# Fitting a minibinder to a Bacillota C_GCAxxG_C_C family protein

The target, a C_GCAxxG_C_C family protein from a Bacillota bacterium: MFGGFNAIISQLAEIIGEPFKSFPVETTWYGLGGVSKWGTICGALNGISFATNLLVPQKDVEAICNEVIEWHNTTLLPSTALDNYTGVPSKVRVVPGSPLCHISRSKFEAGKPSQAEIAERCSKLTGDIAAKTVEVLNAYYSGKFVPTFNVSDEVINCKRCHPGPRSYGMMDCTPCHGDHTKK

The starting binder, 63 residues long: MKTLKDLQNGDITLEEFLQYYAELAYELGKIAMNAESGEDAHRKSEELKRKNPKFREFLGIST

Structure prediction before any mutation:
């Protein structure tokens, strides 16, 4: 959370000044380990979502956050963009499939990464997610943002019978709940 | 210059601009993971931005 948020607003702090220059970025430190090591929302995704809500009108926040979250969930990560910078190759890469730190991390560790890869993954993800967010924000402010996120047909089909607040979820339901509609 | 203005002027590519953000966010995330508190993370992050020539230049921070 801290890393992604701080990176995104840092240049604005120098160009614009307030509120970015005096923003209490230390309050975002809690997002480590999917909020206090509970393995919930990825801290990097949480951080860029907070930055997005600070930077764009409320009507557009969800579309931008959805774009970045879906990209994270469907992309083979970490990218190789930080391999030369860190000196650590990204040999084990996974499609996270979820914004949840525990799910993403569990898939990654199942690929039997080296200790160096384990040590670098979360920081590399923070870099990748921040870069993606800046790409989307630049497109948004240039009038060139075309949202590509759509709720999957599989999730929509589940929601036809499971409507309402309990259906707040954009992830594939079946890895956790099974699919009682298929034999 | 490797600032947002340099990107808008065509002085760097979007890929180069995004790489600077990836590296900065990586380092700030690493600081956060190793910090003792939010205040410690903030202090170390500001020090990195001022002392690292690449990030200082990218952010437009005066020496």
């Amino acid at each position: 959370m801290f890393g992604g948020f701080n990176a995104i607003i840092s240049q604005l702090a120098e160009i614009i000044g307030e509120p970015f220059k005096s923003f209490p970025v230390e309050t975002t430190w809690y997002g480590l380990g999917g909020v206090s090591k509970w393995g919930t929302i990825c801290g990097a995704l949480n951080g860029i979502s907070f930055a997005t809500n600070l930077l764009v009108p409320q009507k557009d926040v969800e579309a931008i956050c959805n774009e970045v979250i879906e990209w994270h969930n469907t992309t083979l990560l970490p990218s190789t963009a930080l391999d030369n910078y860190t000196g650590v190759p990204s040999k084990v890469r996974v499609v996270p499939g979820s914004p949840l730190c525990h799910i993403s991390r569990s898939k990654f560790e199942a690929g039997k990464p080296s200790q160096a890869e384990i040590a670098e993954r979360c920081s590399k993800l923070t870099g990748d997610i921040a870069a993606k967010t800046v790409e989307v924000l630049n497109a948004y402010y240039s009038g060139k943002f075309v949202p590509t996120f759509n709720v999957s047909d599989e999730v929509i089909n589940c929601k036809r019978c499971h409507p309402g607040p309990r259906s707040y979820g954009m992830m594939d339901c079946t890895p956790c709940h099974g699919d009682h509609t298929k034999k | 210059m490797k600032t947002l203005k340099d990107l808008q002027n065509g002085d760097i590519t979007l890929e180069e601009f995004l790489q600077y953000y990836a590296e900065l966010a990586y380092e700030l995330g690493k600081i956060a993971m190793n910090a003792e508190s939010g205040e410690d993370a903030h202090r170390k992050s500001e020090e990195l931005k001022r002392k690292n020539p690449k990030f200082r230049e990218f952010l437009g921070i005066s020496t």

The site is mostly helical. The binder's second helix lies across target Gly3, Ala7 and the stretch from Glu120 to Glu135, beside a loop bearing Leu82 and Tyr85. Its third helix meets target Phe2, Val25 and Glu26.

Nothing here has been assayed: all structures and binding effects are computed. Each step makes two replacements in the baseline, the best design so far.

1. Does the Ser62Asn, Thr63Ile variant bind more or less avidly than the starting design? Prediction: less avidly. Neither tail position had a steady contact. Now Asn62 hydrogen-bonds to target Asn138 and Ser142, Ile63 touches Leu12, and both meet Tyr141. Binder Lys49 and Phe58 lose hydrogen bonds, so attaching the tail may disturb other parts of the interface. The starting design stays.

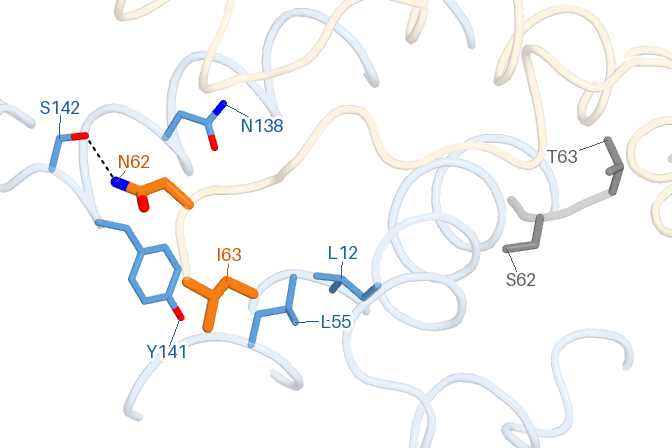
Ser62Asn and Thr63Ile near target Leu12, Asn138, Tyr141 and Ser142, with the old binder overlaid on the new pose, old side chains gray, new ones orange and target residues blue. The close-ups each come from a single predicted structure, whose polar contacts are dashed; the description keeps to bonds found in a majority of the models.

2. Are Phe17Arg and Leu28Phe a help, a hindrance or neither for binding? Prediction: a help. Position 17 trades nonpolar contact with target Val134 for a hydrogen bond to Gln11, which binder Tyr21 now also bonds to. Phe28 keeps leucine's contacts with target Gly3, Asn6 and Ala7 and reaches Phe2. A flat ring plausibly suits the exposed backbone around glycine, though either replacement could be responsible. Both enter the baseline.

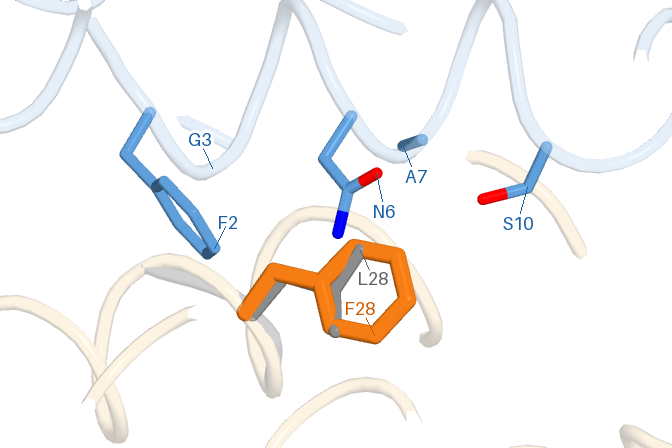
Leu28Phe beside target Phe2, Gly3, Asn6 and Ala7.

3. What do Leu14Met and Gly29Asn do to affinity? Prediction: they raise it. Leu14 only grazed target Asn138, whereas the longer methionine rests against it. Gly29 hardly reached the target, but asparagine hydrogen-bonds to Ser123 and lies against Thr126. A small amide seems well matched to this hydroxyl-bearing patch. Both are carried forward, their separate contributions unknown.

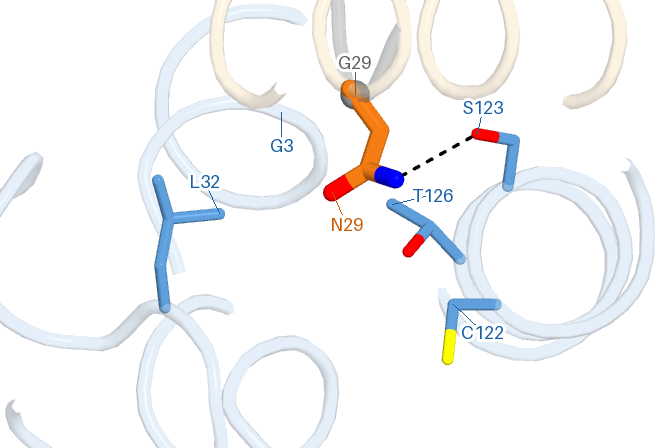
Gly29Asn facing target Ser123 and Thr126.

4. Does the Glu27Asp, Ala35Pro variant outperform the baseline? Prediction: no, it falls far short. Asp27 retains glutamate's hydrogen bond to target Tyr85, while Pro35 loses alanine's light touch on Trp29. The pose shifts, and binder Met1, Leu4 and Leu7 lose hydrophobic contacts. The shorter acid may pull the helix over, or proline may reshape its loop. Neither is kept.

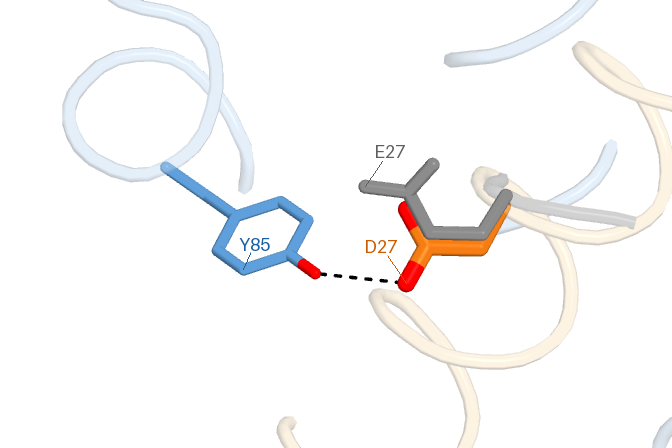
Glu27Asp next to target Tyr85.

5. With Lys30Arg and Ala32Leu, is binding tighter or looser? Prediction: much looser. Arginine preserves the salt bridge to target Glu120 but loses lysine's hydrogen bond to the Ala119 backbone. Binder Leu32 touches target Phe2 and Trp29, yet alanine's backbone hydrogen bond to Trp29 disappears. Extra bulk may hold these polar partners apart. The baseline stands.

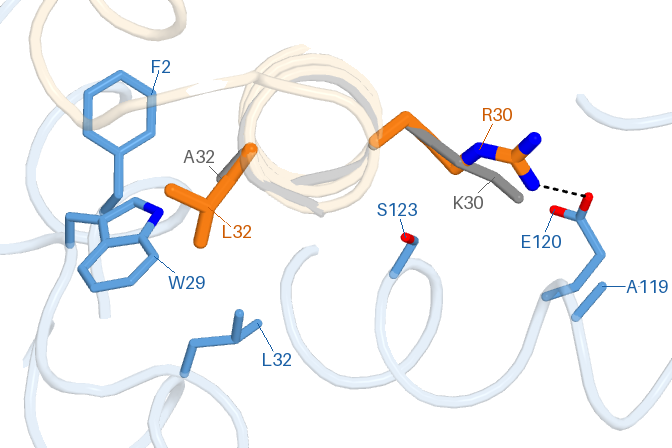
Lys30Arg and Ala32Leu among target Phe2, Trp29, Ala119 and Glu120.

6. What is the verdict on Ala25Leu with Tyr26Phe? Prediction: a major hindrance. No reliable pose emerges, so new contacts cannot be read. In the baseline, Ala25 sits against target Thr126, and Tyr26 lies among Leu82, Tyr85, Thr86, Ser123 and Lys124 while hydrogen-bonding to Glu120. Phenylalanine lacks the hydroxyl for that bond, and leucine may be too large. Both are dropped.

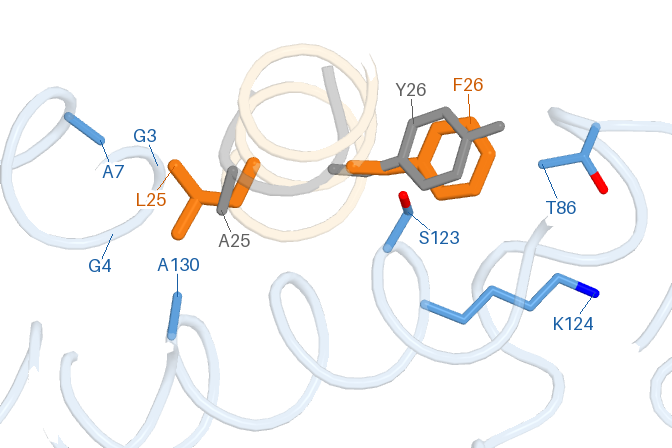
Ala25Leu and Tyr26Phe near target Gly4, Ala7, Thr86 and Ser123.

7. How do Ala25Val and Glu39Asp affect affinity? Prediction: they lower it sharply. Binder Val25 adds target Gly4, Gly127 and Ala130 to alanine's contact with Thr126, which may mean crowding in a shallow space. Glu39 only brushed target Glu26, but Asp39 puts its negative charge close by, and binder His42 loses its hydrogen bond to that glutamate. Either could be costly, and neither is retained.

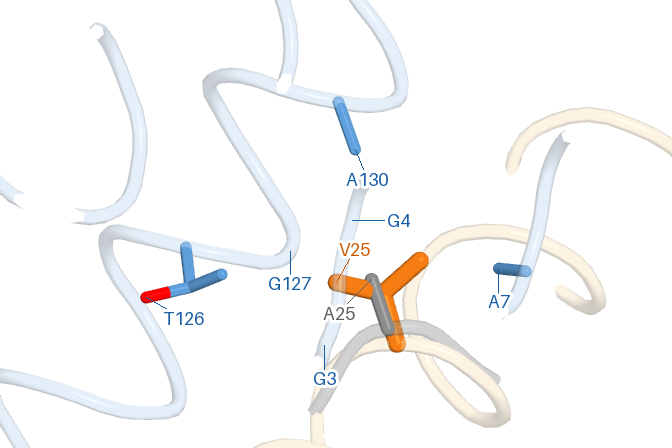
Ala25Val against target Gly4, Thr126, Gly127 and Ala130.

8. Does Glu23Leu with Ala25Leu beat the baseline? Prediction: no, it does far worse. Again there is no trustworthy pose. Glu23 had rested on target Leu82 and Tyr85, seemingly reasonable neighbors for leucine. Leu25 is common to both variants that lack a pose, making its bulk the likelier culprit, although it is never tried alone. The baseline is unchanged.

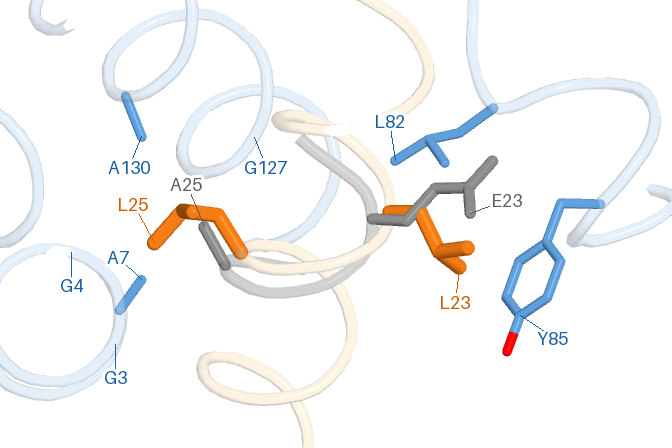
Glu23Leu and Ala25Leu near target Ala7, Leu82, Tyr85 and Gly127.

9. Does the Ala22Val, Ala32Leu variant bind more or less avidly? Prediction: far less avidly. Val22 touches the same target residues as alanine, Leu82 and Gly127, so its branch finds no new partner and may wedge the helices apart. Binder Leu32 meets target Phe2, Trp29 and Leu32, but the backbone hydrogen bond to Trp29 is lost, as in step 5. Both alanines stay.

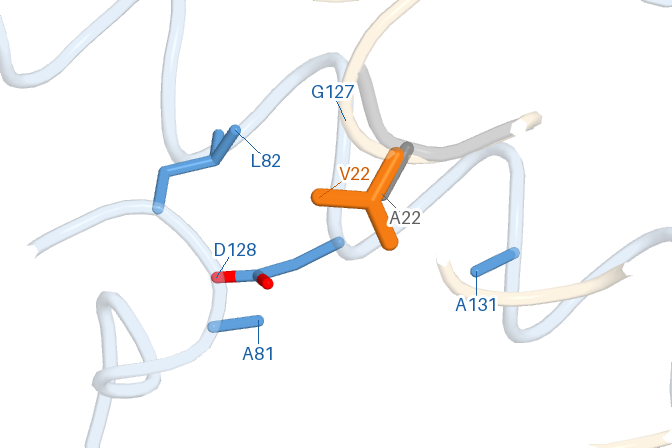
Ala22Val between target Leu82 and Gly127.

10. Do Leu18Ile and Tyr21His help or hinder binding? Prediction: they hinder it. Isoleucine keeps leucine's contacts with target Ala131 and Glu135 but misses Val134. Histidine still touches Ala7 and Val134, without tyrosine's hydrogen bond to Gln11. Both appear to lack the reach of the originals, which remain.

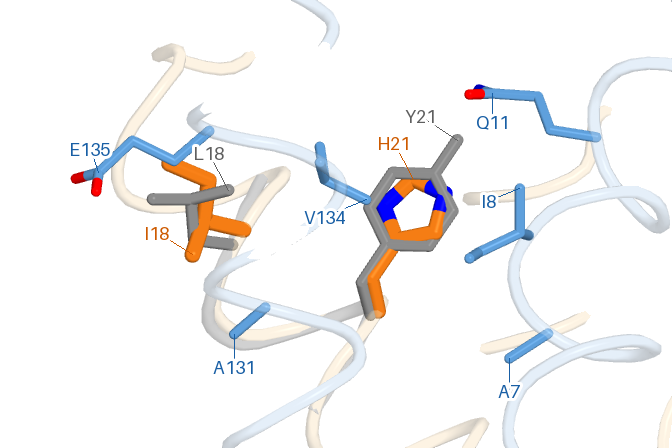
Leu18Ile and Tyr21His around target Ala7, Gln11, Ala131 and Val134.

11. What happens to affinity with Tyr26Asp and Gly38Asn? Prediction: it drops steeply. Binder Asp26 gains a hydrogen bond to the target Lys124 backbone, but gives up the ring's contacts with Tyr85 and Thr86 and brings a negative charge near Glu120. Asn38 presses on target Glu26 and Trp29, which glycine only skimmed. Lost packing and repulsion are plausible causes. The pair is discarded.

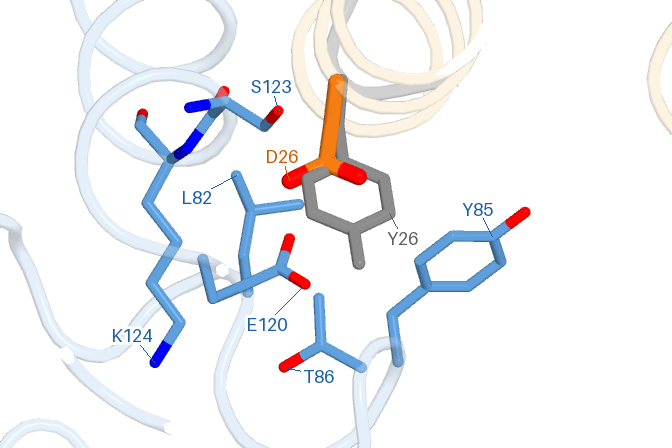
Tyr26Asp among target Leu82, Tyr85, Glu120 and Lys124.

12. Is the Ala41Lys, Phe55Met variant an improvement? Prediction: no, it underperforms badly. Position 41 leaves target Phe2 for Trp29, perhaps because a long, charged side chain cannot settle where a methyl group did. Position 55 has only glancing contacts before and after, so any effect there may come through the binder's own fold. The baseline holds.

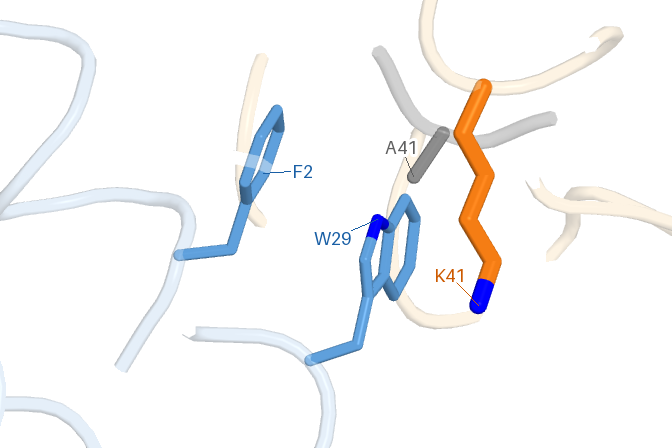
Ala41Lys near target Phe2 and Trp29.

13. Is binding stronger or weaker with Glu23Tyr and Gly38Met? Prediction: much weaker. Tyr23 meets target Leu82 and Tyr85, as glutamate did, and Met38 leans on target Glu26 and Trp29. Meanwhile binder Ala22 loses Leu82 and Tyr21 loses its bond to Gln11, suggesting that added bulk displaces the second helix. Neither replacement goes forward.

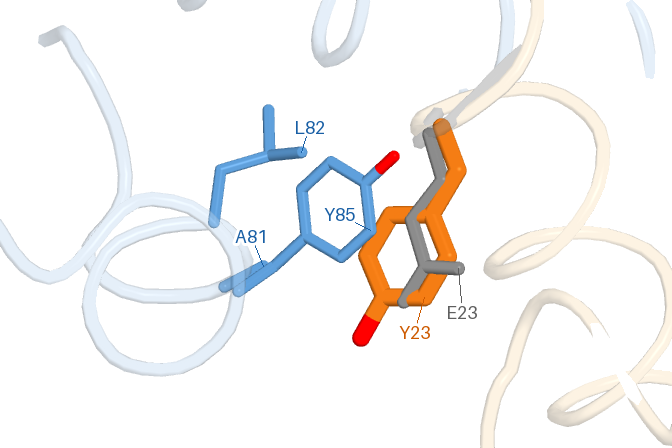
Glu23Tyr beside target Leu82 and Tyr85.

14. Are Tyr21Arg and Asn29Ala good or bad for binding? Prediction: bad. Arg21 maintains the hydrogen bond to target Gln11 and adds one to the Ala7 backbone, but puts a charge beside nonpolar Ala130 and Val134. Ala29 still touches target Ser123 and Thr126 but cannot make asparagine's hydrogen bond. Either might explain the decline, and both are set aside.

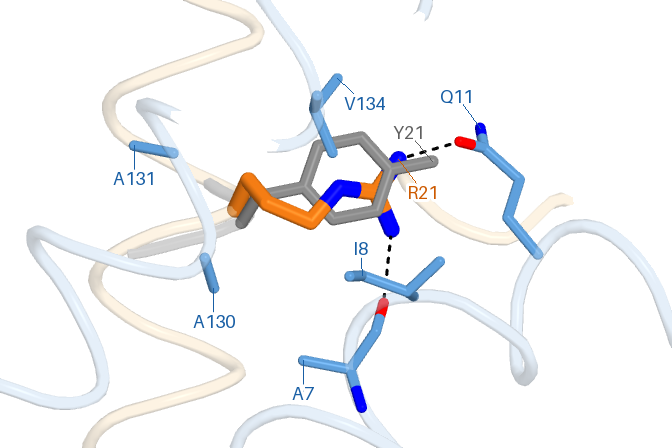
Tyr21Arg among target Ala7, Gln11, Ala130 and Val134.

15. What do Leu18Ala and Ala41Gln do to affinity? Prediction: they reduce it. Ala18 just brushes target Ala131, surrendering leucine's contacts with Val134 and Glu135. Gln41 keeps target Phe2 and adds Glu26 and Trp29, but binder Ser45 loses Phe2. The new contacts apparently fail to offset the lost packing, so the baseline stays.

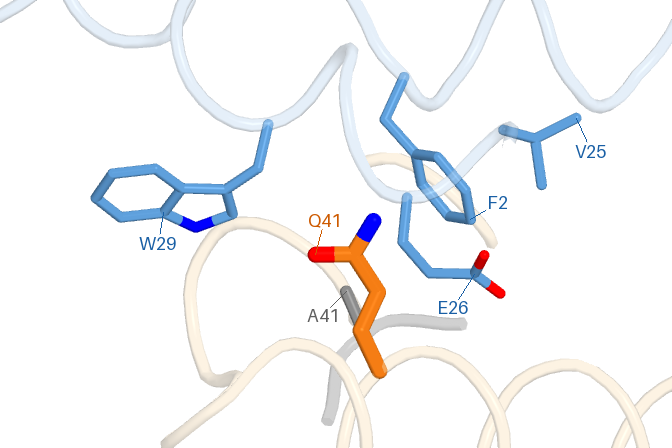
Ala41Gln beside target Phe2, Glu26 and Trp29.

16. Does the Arg17Phe, Asn29Ala variant outperform the baseline? Prediction: no, it underperforms. Phe17 rests on target Gln11 and Val134 but loses arginine's hydrogen bond, and Ala29 again lacks the bond to Ser123. Binder Met1, Leu4 and Leu7 also lose contacts. This fits a role for the two polar side chains without separating them. Both are retained in the baseline.

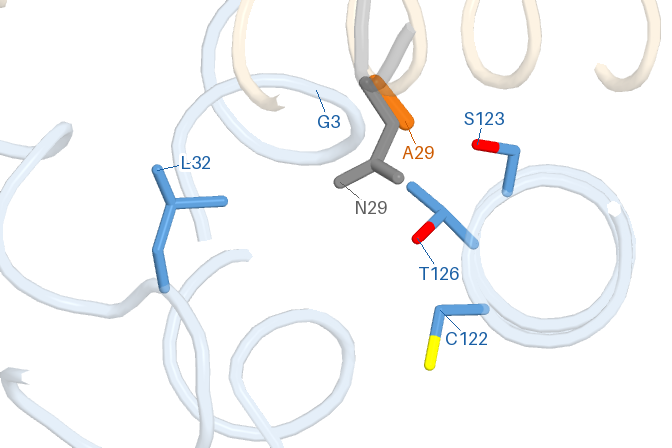
Asn29Ala facing target Ser123 and Thr126.

The best design comes from step 3 and carries Leu14Met, Phe17Arg, Leu28Phe and Gly29Asn. It is predicted to bind far better than the start, with a confidently modelled interface.

Its sequence: MKTLKDLQNGDITMEERLQYYAELAYEFNKIAMNAESGEDAHRKSEELKRKNPKFREFLGIST

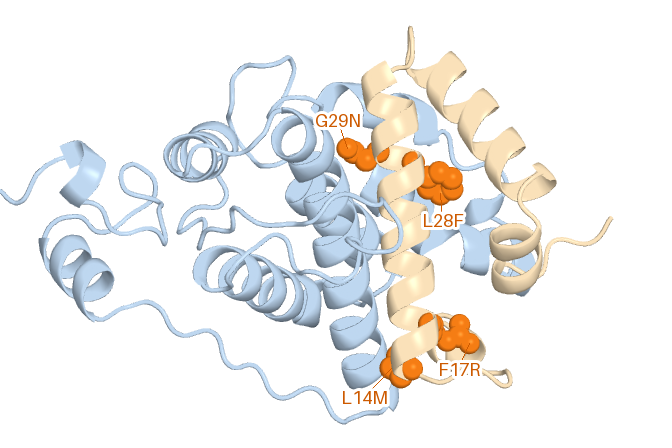
The final complex, with the target pale blue, the binder pale orange and side chains that differ from the start as orange spheres.

What does this target want? Because replacements came in pairs, individual preferences are inferences, but the predictions favor a closely seated second helix with alanine at binder positions 22 and 25, facing target Gly127 and Thr126. Larger side chains belong around them: Met14 on target Asn138, Leu18 on Val134, and aromatic rings at 21, 26 and 28, against Ala7, the Leu82 loop and Phe2 respectively.

The favored polar contacts run from binder Arg17 and Tyr21 to target Gln11, Glu27 to Tyr85, Asn29 to Ser123, and Tyr26 and Lys30 to Glu120. Near target Phe2 and Trp29, the predictions favor keeping binder Ala32, Gly38 and Ala41 small.

They argue against bulk at these small positions, shortened side chains at 18 and 21, and aspartate close to target Glu26 or Glu120. Extra contacts are not enough in themselves, since several variants gain them and are still predicted to bind less well.